A lysine in a loop between two strands marked the site on the glycine cleavage system H protein (Terrabacteria group) against which an antibody Fv was designed. No experimental measurements were used: all structures and binding effects were computational predictions.

Target sequence: MTFEFEYPDNLRYTESHEYVRLEGEIATIGISSFAIRELGDIVFFELPKVGDTIVAGEPIGTVESVKAVAELYAPVSGTVTAQHGDVVDDPALVMDDPYDDGWLFQVRVDNPDTALAGTLGAGEYRARVEGEG

Starting Fv, with each chain numbered sequentially: VH: DVQLQESGPSLVKPSQTLSLTCSVTGDFSSKELWSWIRKFPGNRLEYMGFVGVLASPIYNPSLKSRISITRDTSKNQYYLDLNSVTTEDTATYYCANTQGDYWGQGTLVTVSA VL: DIVLTQSPATLSVTPGNSVSLSCRASQSIYDDLHWYQQKSHESPRLLIKYASESASGIPSRFSGSGSGTDFTLSINSVETEDFGMYFCQQDRSKHHTFGGGTKLEIK

A model of the two together, with the target as the first chain:
């Protein structure tokens, strides 16, 4: 049986497996279902703090799982407006549904018109991670 | 290019604390996670636990009240303490990175009166 | 905890023949199943990671397959240095576990 993962079409993705849902000037950010499968059970998130300025492509935090540590990279530039407190307190919440209840933090983007430059659509992202295998 | 070496006593009396050190040298990532594993007589392996980078250590539930895994990152040393040992804790103890690429040579610890 | 059941417990084989070793997980672990070899007086040696990916330096006669709950390690044309213990191990959950092992011995 092959494992199939969903990559919602309304999201944008990065090569480092963060996703972005942009609604107006607010970006909601998390990690994709592919990242969850590769990392295994998540035990710790180190997220940017509310008020931090982040720059697209730069490292902004850390995900620690039962077997690996990975860096989180900013998918957009802007100012952090919220952390998902429930997920910080209980990282296991991302395991079944990273896209709704498993979001990690929110950012007010610097420029909504250009915020998603360099990100991937769902089809392009799927093609990249399927080649990784 | 990465070497691990376990050190500590080879004989421990029942009810005492077994304390081992894993020393790591070479060119390894600061993001490596470090584990303790033991092999019992009869060739059974038991995963004892690992120490995180930022997160708290994770322990085998059967050992949870007796085990402590700690580290000193300045020395690249990782420590196992196992309290209240019995003869059933006689085993060869290994340290390894959690991904399993690097293993120490193992150290036999005998628990005997 | 996730239980890994290995079968058979002992497998006797004449060198040159091929064998398959089984590992069954008590729940889906996707492809987070790894195979180790341990010969007498040696440390465990990683053979296969993520069910089917050969570890560095491992002879091509070793291969792995499976996903979910059923996994197989195959050794084509067993050589005399292959005799020893074989363990599966999962790291999908925070409580990593080993299977009980399969002893591969000369027939």
């Amino acid at each position: 049986m092959t494992f199939e993962f969903e990559y919602p079409d309304n999201l944008r993705y990065t090569e480092s497996h963060e996703y972005v849902r942009l609604e107006g000037e607010i970006a909601t950010i998390g990690i994709s279902s592919f990242a969850i499968r590769e990392l295994g059970d998540i035990v710790f998130f180190e997220l940017p703090k509310v008020g931090d300025t982040i720059v697209a492509g730069e490292p902004i935090g850390t995900v620690e799982s039962v077997k690996a540590v990975a860096e989180l990279y900013a998918p957009v530039s802007g100012t952090v407006t919220a952390q998902h407190g429930d997920v910080v307190d209980d990282p296991a919440l991302v395991m079944d549904d990273p896209y709704d209840d498993g979001w990690l933090f929110q950012v007010r983007v610097d420029n909504p018109d250009t915020a998603l430059a360099g990100t991937l659509g769902a089809g392009e992202y799927r093609a990249r991670v399927e080649g990784e295998g | 290019d990465v070497q691990l070496q376990e050190s500590g006593p080879s004989l421990v009396k029942p009810s005492q604390t077994l304390s081992l050190t894993c020393s790591v040298t070479g060119d390894f990532s600061s993001k490596e996670l470090w584990s303790w594993i033991r092999k019992f007589p009869g060739n059974r392996l038991e995963y004892m636990g690992f120490v995180g980078v930022l997160a708290s250590p994770i322990y085998n539930p059967s050992l949870k009240s007796r085990i402590s895994i700690t580290r000193d990152t300045s020395k690249n040393q990782y420590y196992l303490d196992l309290n209240s040992v019995t003869t059933e804790d006689t085993a060869t103890y290994y340290c390894a990175n959690t991904q399993g690429d690097y293993w120490g040579q193992g150290t036999l610890v005998t628990v005997s009166a | 905890d996730i239980v890994l059941t290995q079968s058979p417990a002992t497998l006797s084989v004449t060198p040159g023949n091929s064998v398959s070793l089984s590992c069954r997980a008590s729940q889906s672990i996707y492809d987070d199943l790894h195979w180790y070899q341990q010969k007498s007086h040696e440390s465990p040696r990683l053979l296969i990671k993520y069910a089917s990916e050969s570890a560095s330096g491992i002879p091509s006669r070793f291969s792995g397959s499976g996903s979910g709950t059923d996994f197989t390690l195959s050794i084509n044309s067993v050589e005399t240095e292959d005799f020893g213990m074989y363990f599966c191990q999962q790291d999908r959950s925070k409580h990593h576990t080993f299977g009980g092992g399969t002893k591969l011995e000369i027939k």

In the starting model, this lysine, target Lys67, formed salt bridges with VL Asp32 and Asp91, while its neighbor Val66 lay against VH Phe50. VH residues 53 to 55 hydrogen-bonded through their backbone to target Glu64, and VL Tyr30 and Asp31 met target Arg37 on a helix. Each trial was compared with the parent sequence, the best design up to that point.

In the first trial, between the parent sequence and the VL Asp91Gln/His96Tyr variant, the better predicted binder was the parent, by far. The variant could not be placed reliably on the target. The mutations removed a charge paired with target Lys67 and put a larger ring where His96 had hydrogen-bonded to the backbone of target Val66; this trial alone could not separate their effects.

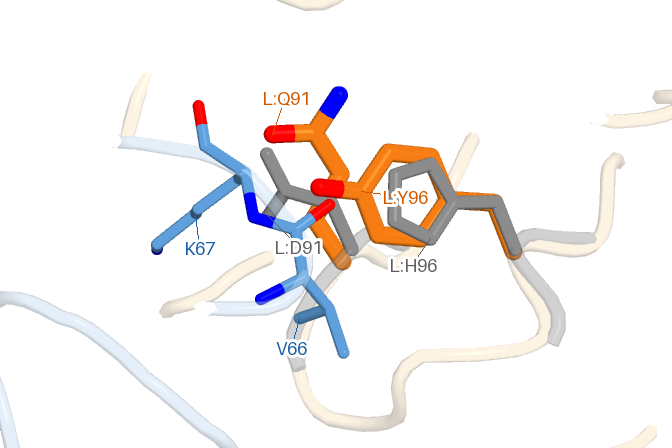
VL Asp91Gln/His96Tyr laid onto the parent's pose near target Val66 and Lys67, with old side chains gray, new ones orange and target residues blue. Dashes in these pictures mark polar contacts in a single prediction; the description keeps to bonds found in a majority of the models.

Introduced together, VH Thr98Val/VL Asp31Asn improved the predicted affinity. VH Thr98 had only grazed target Val66 and Lys67, whereas valine, with a methyl in place of the hydroxyl, rested against the lysine, whose long hydrocarbon stem suits nonpolar neighbors. VL Asn31 held target Arg37 by a hydrogen bond in place of the salt bridge. Both mutations entered the parent sequence.

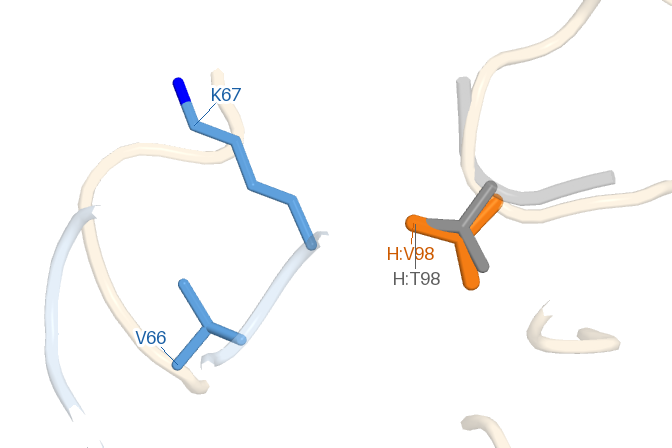
VH Thr98Val beside target Val66 and Lys67.

With VL Tyr30Asn/Lys94Leu came a decline in predicted binding. Leu94 made firmer contact with target Val66 than the lysine had, but Asn30 gave up the tyrosine's packing against target Phe3 and scarcely reached Arg37. VL Asn31 also lost its hydrogen bond to that arginine, so loosening of this edge may have outweighed the new contact.

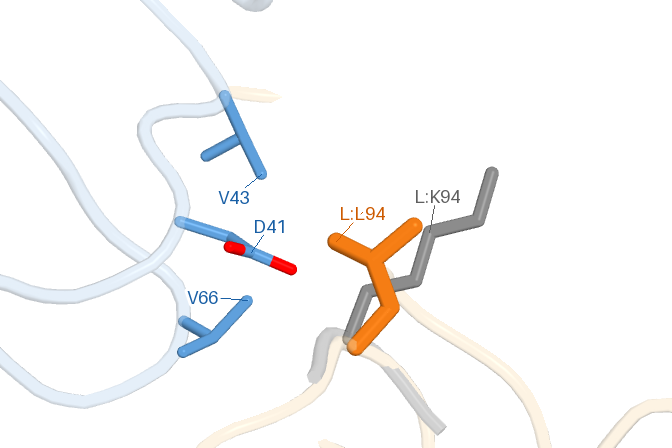
VL Lys94Leu with target Asp41, Val43 and Val66.

For VH Phe50Glu/VL Tyr50Leu, the predicted affinity was severely compromised, and no dependable complex emerged. VH Phe50 had covered target Val66, while VL Tyr50 had merely brushed Lys67. A carboxylate against a valine would be poorly solvated, making the VH mutation the likelier cause, though it was not tested alone.

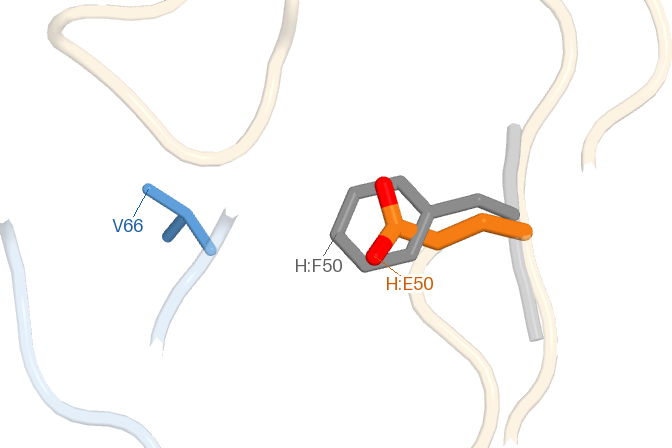
VH Phe50Glu laid onto the parent's pose at target Val66.

Of the parent sequence and the VL Tyr30Leu/Tyr50Phe variant, neither was clearly the better predicted binder. Leu30 kept contact with target Arg37 but not Phe3, and Phe50 stayed at the fringe of target Lys67. Neither the Phe3 contact nor the two hydroxyls seemed essential, and the parent was retained.

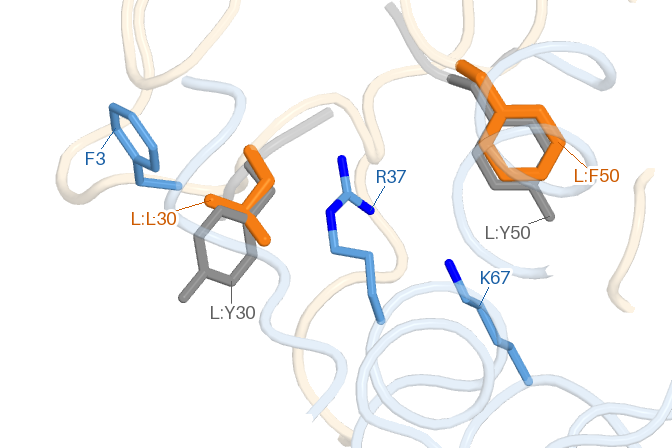
VL Tyr30Leu/Tyr50Phe with target Phe3, Arg37 and Lys67.

VH Lys31Arg/Leu54Met gave a computed affinity that was essentially conserved. Arg31 still lay against target Val69 and added a salt bridge to Glu71. Met54 kept the contact with target Phe44 and the backbone hydrogen bond to Glu64, but no longer reached Glu46 or Thr62. Gains and losses may have cancelled, and neither mutation was kept.

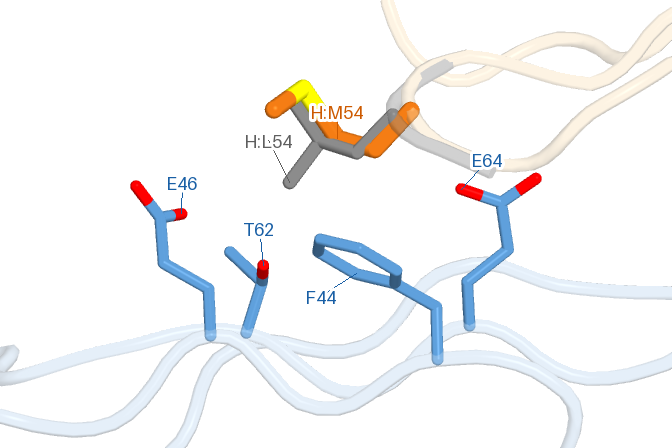
VH Leu54Met with target Phe44, Glu46, Thr62 and Glu64.

Introducing VH Leu33Val/VL Tyr30Lys brought a steep decline in predicted binding, leaving no trustworthy model of the complex. VH Leu33 had spanned target Lys67, Ala68 and Val69, which a shorter, β-branched valine might fail to reach. VL Lys30 would also have put a positive charge near target Arg37. Either could have been responsible.

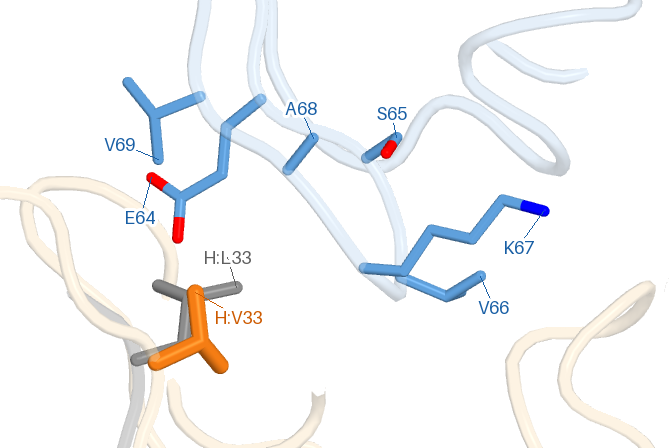
VH Leu33Val beside the target segment from Glu64 to Val69.

The modelled affinity of VH Ala55Val/VL Asp32Glu was heavily compromised, and its position on the target was uncertain. VH Ala55 had fitted against target Phe44 and Glu64, and VL Asp32 had paired with Lys67. Both replacements preserved chemical character but added size, suggesting that at least one position had little room to spare.

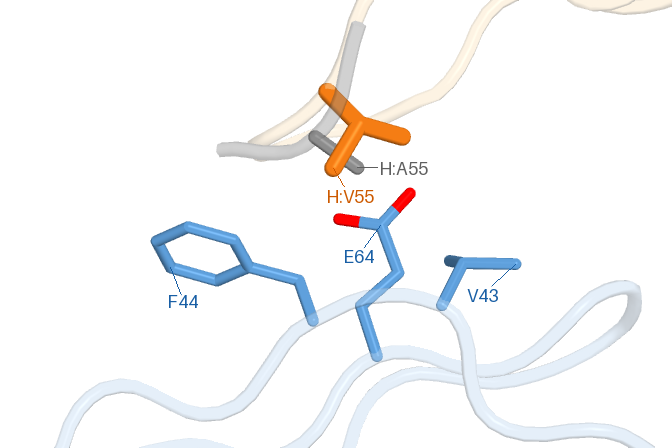
VH Ala55Val with target Val43, Phe44 and Glu64.

Between the parent sequence and VL Tyr50Phe/Asp91Gln, the predictions favored neither, so the parent stood. Gln91 lost the salt bridge to target Lys67 but stayed against its side chain, VL Asp32 gained packing there, and Phe50 remained peripheral. The charge at VL position 91 thus appeared dispensable. This pointed to VL His96Tyr as the likelier problem in the first trial, although the parent had since changed.

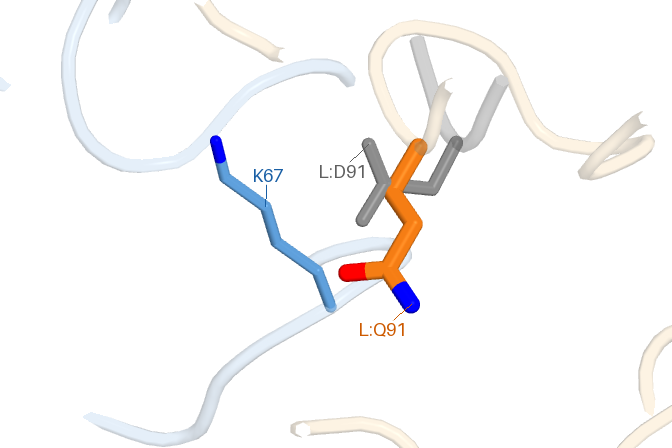
VL Asp91Gln beside target Lys67.

VH Leu54Lys/Val98Thr left the predicted affinity about the same and was not adopted. Lys54 retained contact with target Phe44 and added a salt bridge to Glu46, while losing Thr62. The restored Thr98 no longer rested against target Lys67, and VH Gln99 lost its hydrogen bond to that residue's backbone. A gain at one position may have masked a loss at the other.

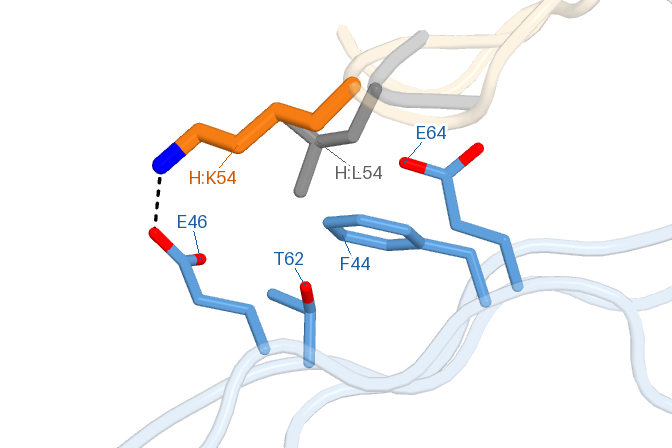
VH Leu54Lys with target Phe44, Glu46, Thr62 and Glu64.

The result of VH Val98Tyr/VL Asp32Trp was a sharp fall in predicted binding, with no credible placement of the Fv. Both original residues had contacted target Lys67, the valine by packing and the aspartate by charge. Two large rings probably crowded the lysine, which also lost an acidic partner.

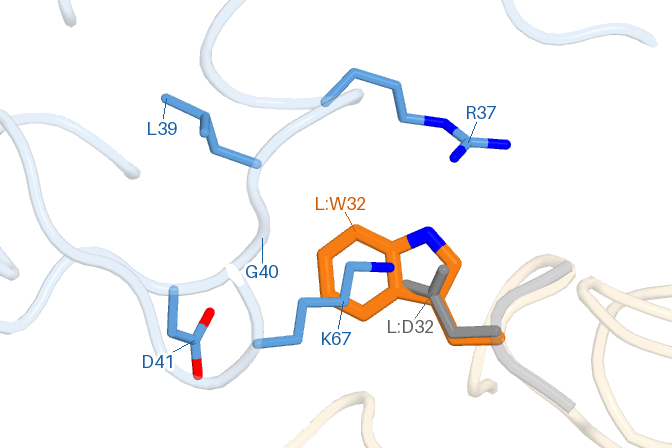
VL Asp32Trp laid onto the parent's pose among target Arg37, Leu39, Gly40, Asp41 and Lys67.

For VH Ser29Asp/VL Asn31Asp, the predicted affinity was practically unaltered, and the parent was kept. VH position 29 had no lasting target contact with either residue, and VL Asp31 restored the salt bridge to target Arg37. Since that bridge and a neutral hydrogen bond seemed interchangeable, the gain in the second trial more likely came from VH Val98.

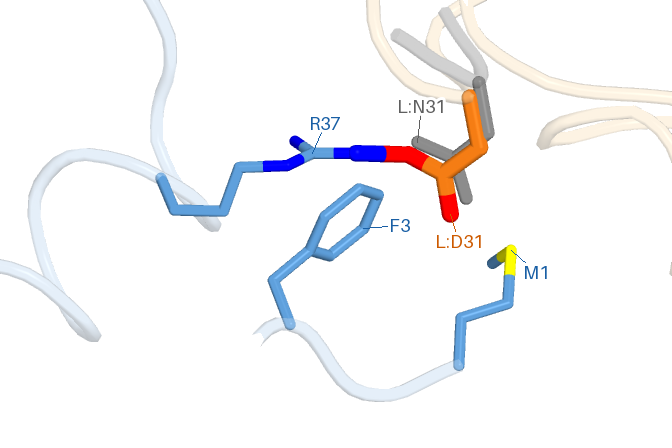
VL Asn31Asp with target Met1, Phe3 and Arg37.

Of the parent sequence and the VH Ala55Gly/VL Tyr30Val variant, the parent was expected to bind better. VH Gly55 kept its backbone hydrogen bond but lost the packing against both target Phe44 and Glu64. VL Val30 touched target Arg37 but not Phe3, as the tolerated leucine had. The missing alanine methyl, or glycine's added flexibility, was therefore the more plausible cause.

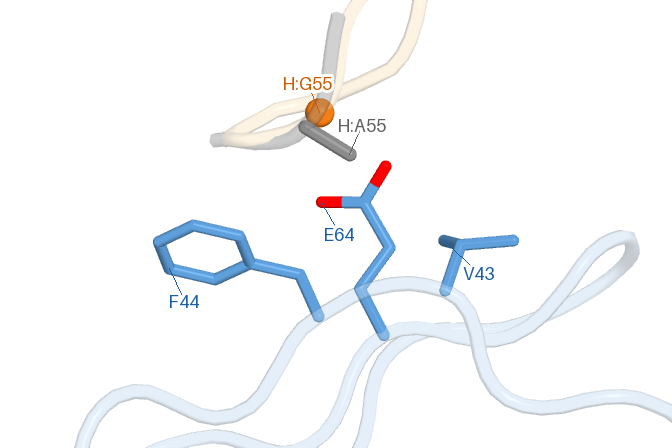
VH Ala55Gly with target Val43, Phe44 and Glu64.

With VH Phe50Tyr/VL Tyr30Leu, the computed affinity was conserved, and the parent remained. VH Tyr50 still covered target Val66 and added a hydrogen bond to its backbone, but VH Leu33 lost contact with target Ala68 and Val69. VL Leu30 this time made no persistent contact, suggesting that packing there mattered little in itself.

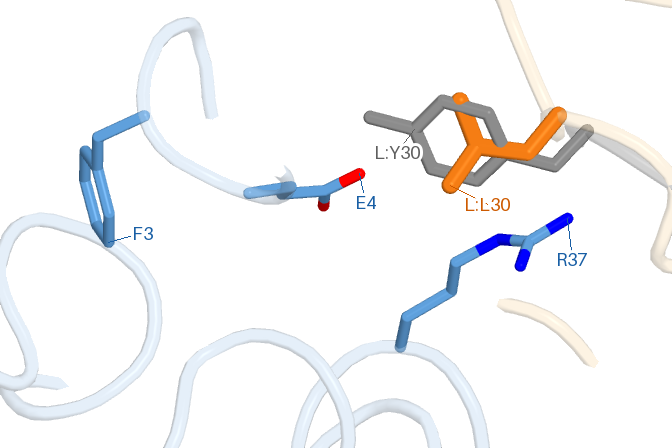
VL Tyr30Leu near target Phe3, Glu4 and Arg37.

Introducing VH Leu54Lys/VL Glu53Gln produced an improvement in predicted binding. VH Lys54 again laid its stem against target Phe44 and paired with Glu46, keeping the backbone hydrogen bond to Glu64, now with VH Val98 in place. VL position 53 made no stable contact before or after, though removing a negative charge could help against this acidic target. Their shares were not separated, and both mutations joined the parent sequence.

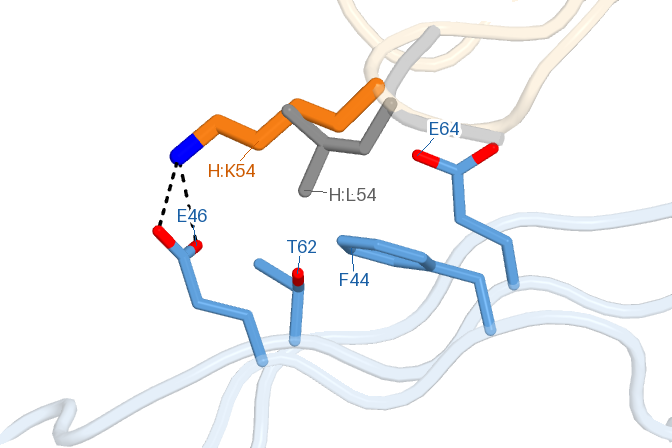
VH Leu54Lys with target Phe44, Glu46, Thr62 and Glu64.

The predicted affinity of VH Leu33Gln/VL Asp91Leu was improved. VH Gln33 gave up the leucine's contact with target Lys67, but stayed against Ala68 and Val69 and hydrogen-bonded to the backbone of Ser65 and Ala68. VL Leu91 lay against target Lys67 without a salt bridge, while VL Asp32 and Tyr50 gained packing there. The pair probably worked by satisfying the loop's backbone and enclosing the lysine's stem, and both were carried forward.

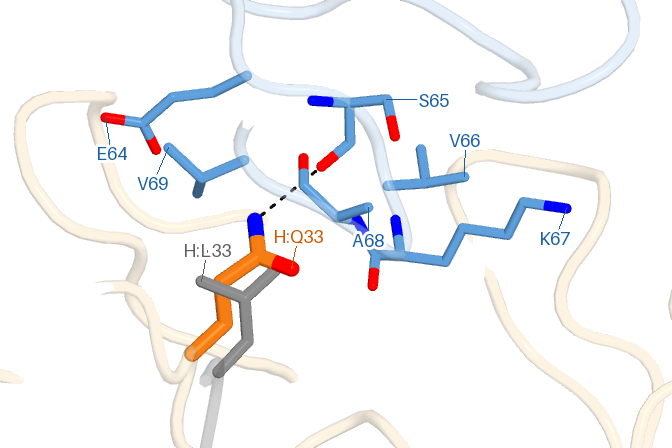
VH Leu33Gln beside the target segment from Glu64 to Val69.

This variant was the best overall, combining VH Leu33Gln/Leu54Lys/Thr98Val with VL Asp31Asn/Glu53Gln/Asp91Leu. It was predicted to bind far better than the starting Fv, although confidence in its modelled interface was only moderate.

Final sequence: VH: DVQLQESGPSLVKPSQTLSLTCSVTGDFSSKEQWSWIRKFPGNRLEYMGFVGVKASPIYNPSLKSRISITRDTSKNQYYLDLNSVTTEDTATYYCANVQGDYWGQGTLVTVSA VL: DIVLTQSPATLSVTPGNSVSLSCRASQSIYNDLHWYQQKSHESPRLLIKYASQSASGIPSRFSGSGSGTDFTLSINSVETEDFGMYFCQQLRSKHHTFGGGTKLEIK

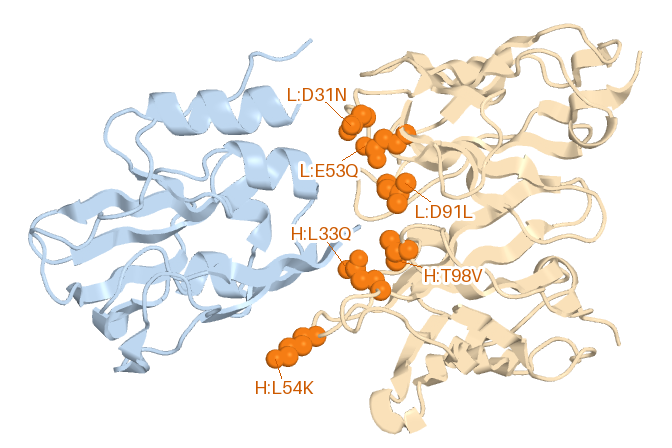
The final complex, with the target pale blue, the binder pale orange and side chains that differ from the start as orange spheres.

Taken together, the predictions favored a binder built around target Lys67, with one acidic partner, VL Asp32, and moderately sized nonpolar residues, VH Val98 and VL Leu91, along its stem. Target Val66 was suited by an aromatic ring at VH 50, and the loop's backbone by hydrogen bonds from VH Gln33, VH Gln99 and VL His96. On the adjoining strands, the models favored backbone bonds from VH 53 to 55 to target Glu64, alanine at VH 55 against Phe44, and lysine at VH 54 reaching Glu46. Near target Arg37, VL 31 accepted asparagine or aspartate, and VL 30 tyrosine or leucine.

Because mutations came in pairs, the features to avoid were inferred rather than isolated. The predictions disfavored variants with a negative charge against target Val66, larger residues at VL 32, VL 96 or VH 98, valine at VH 33, valine or glycine at VH 55, and lysine, asparagine or valine at VL 30.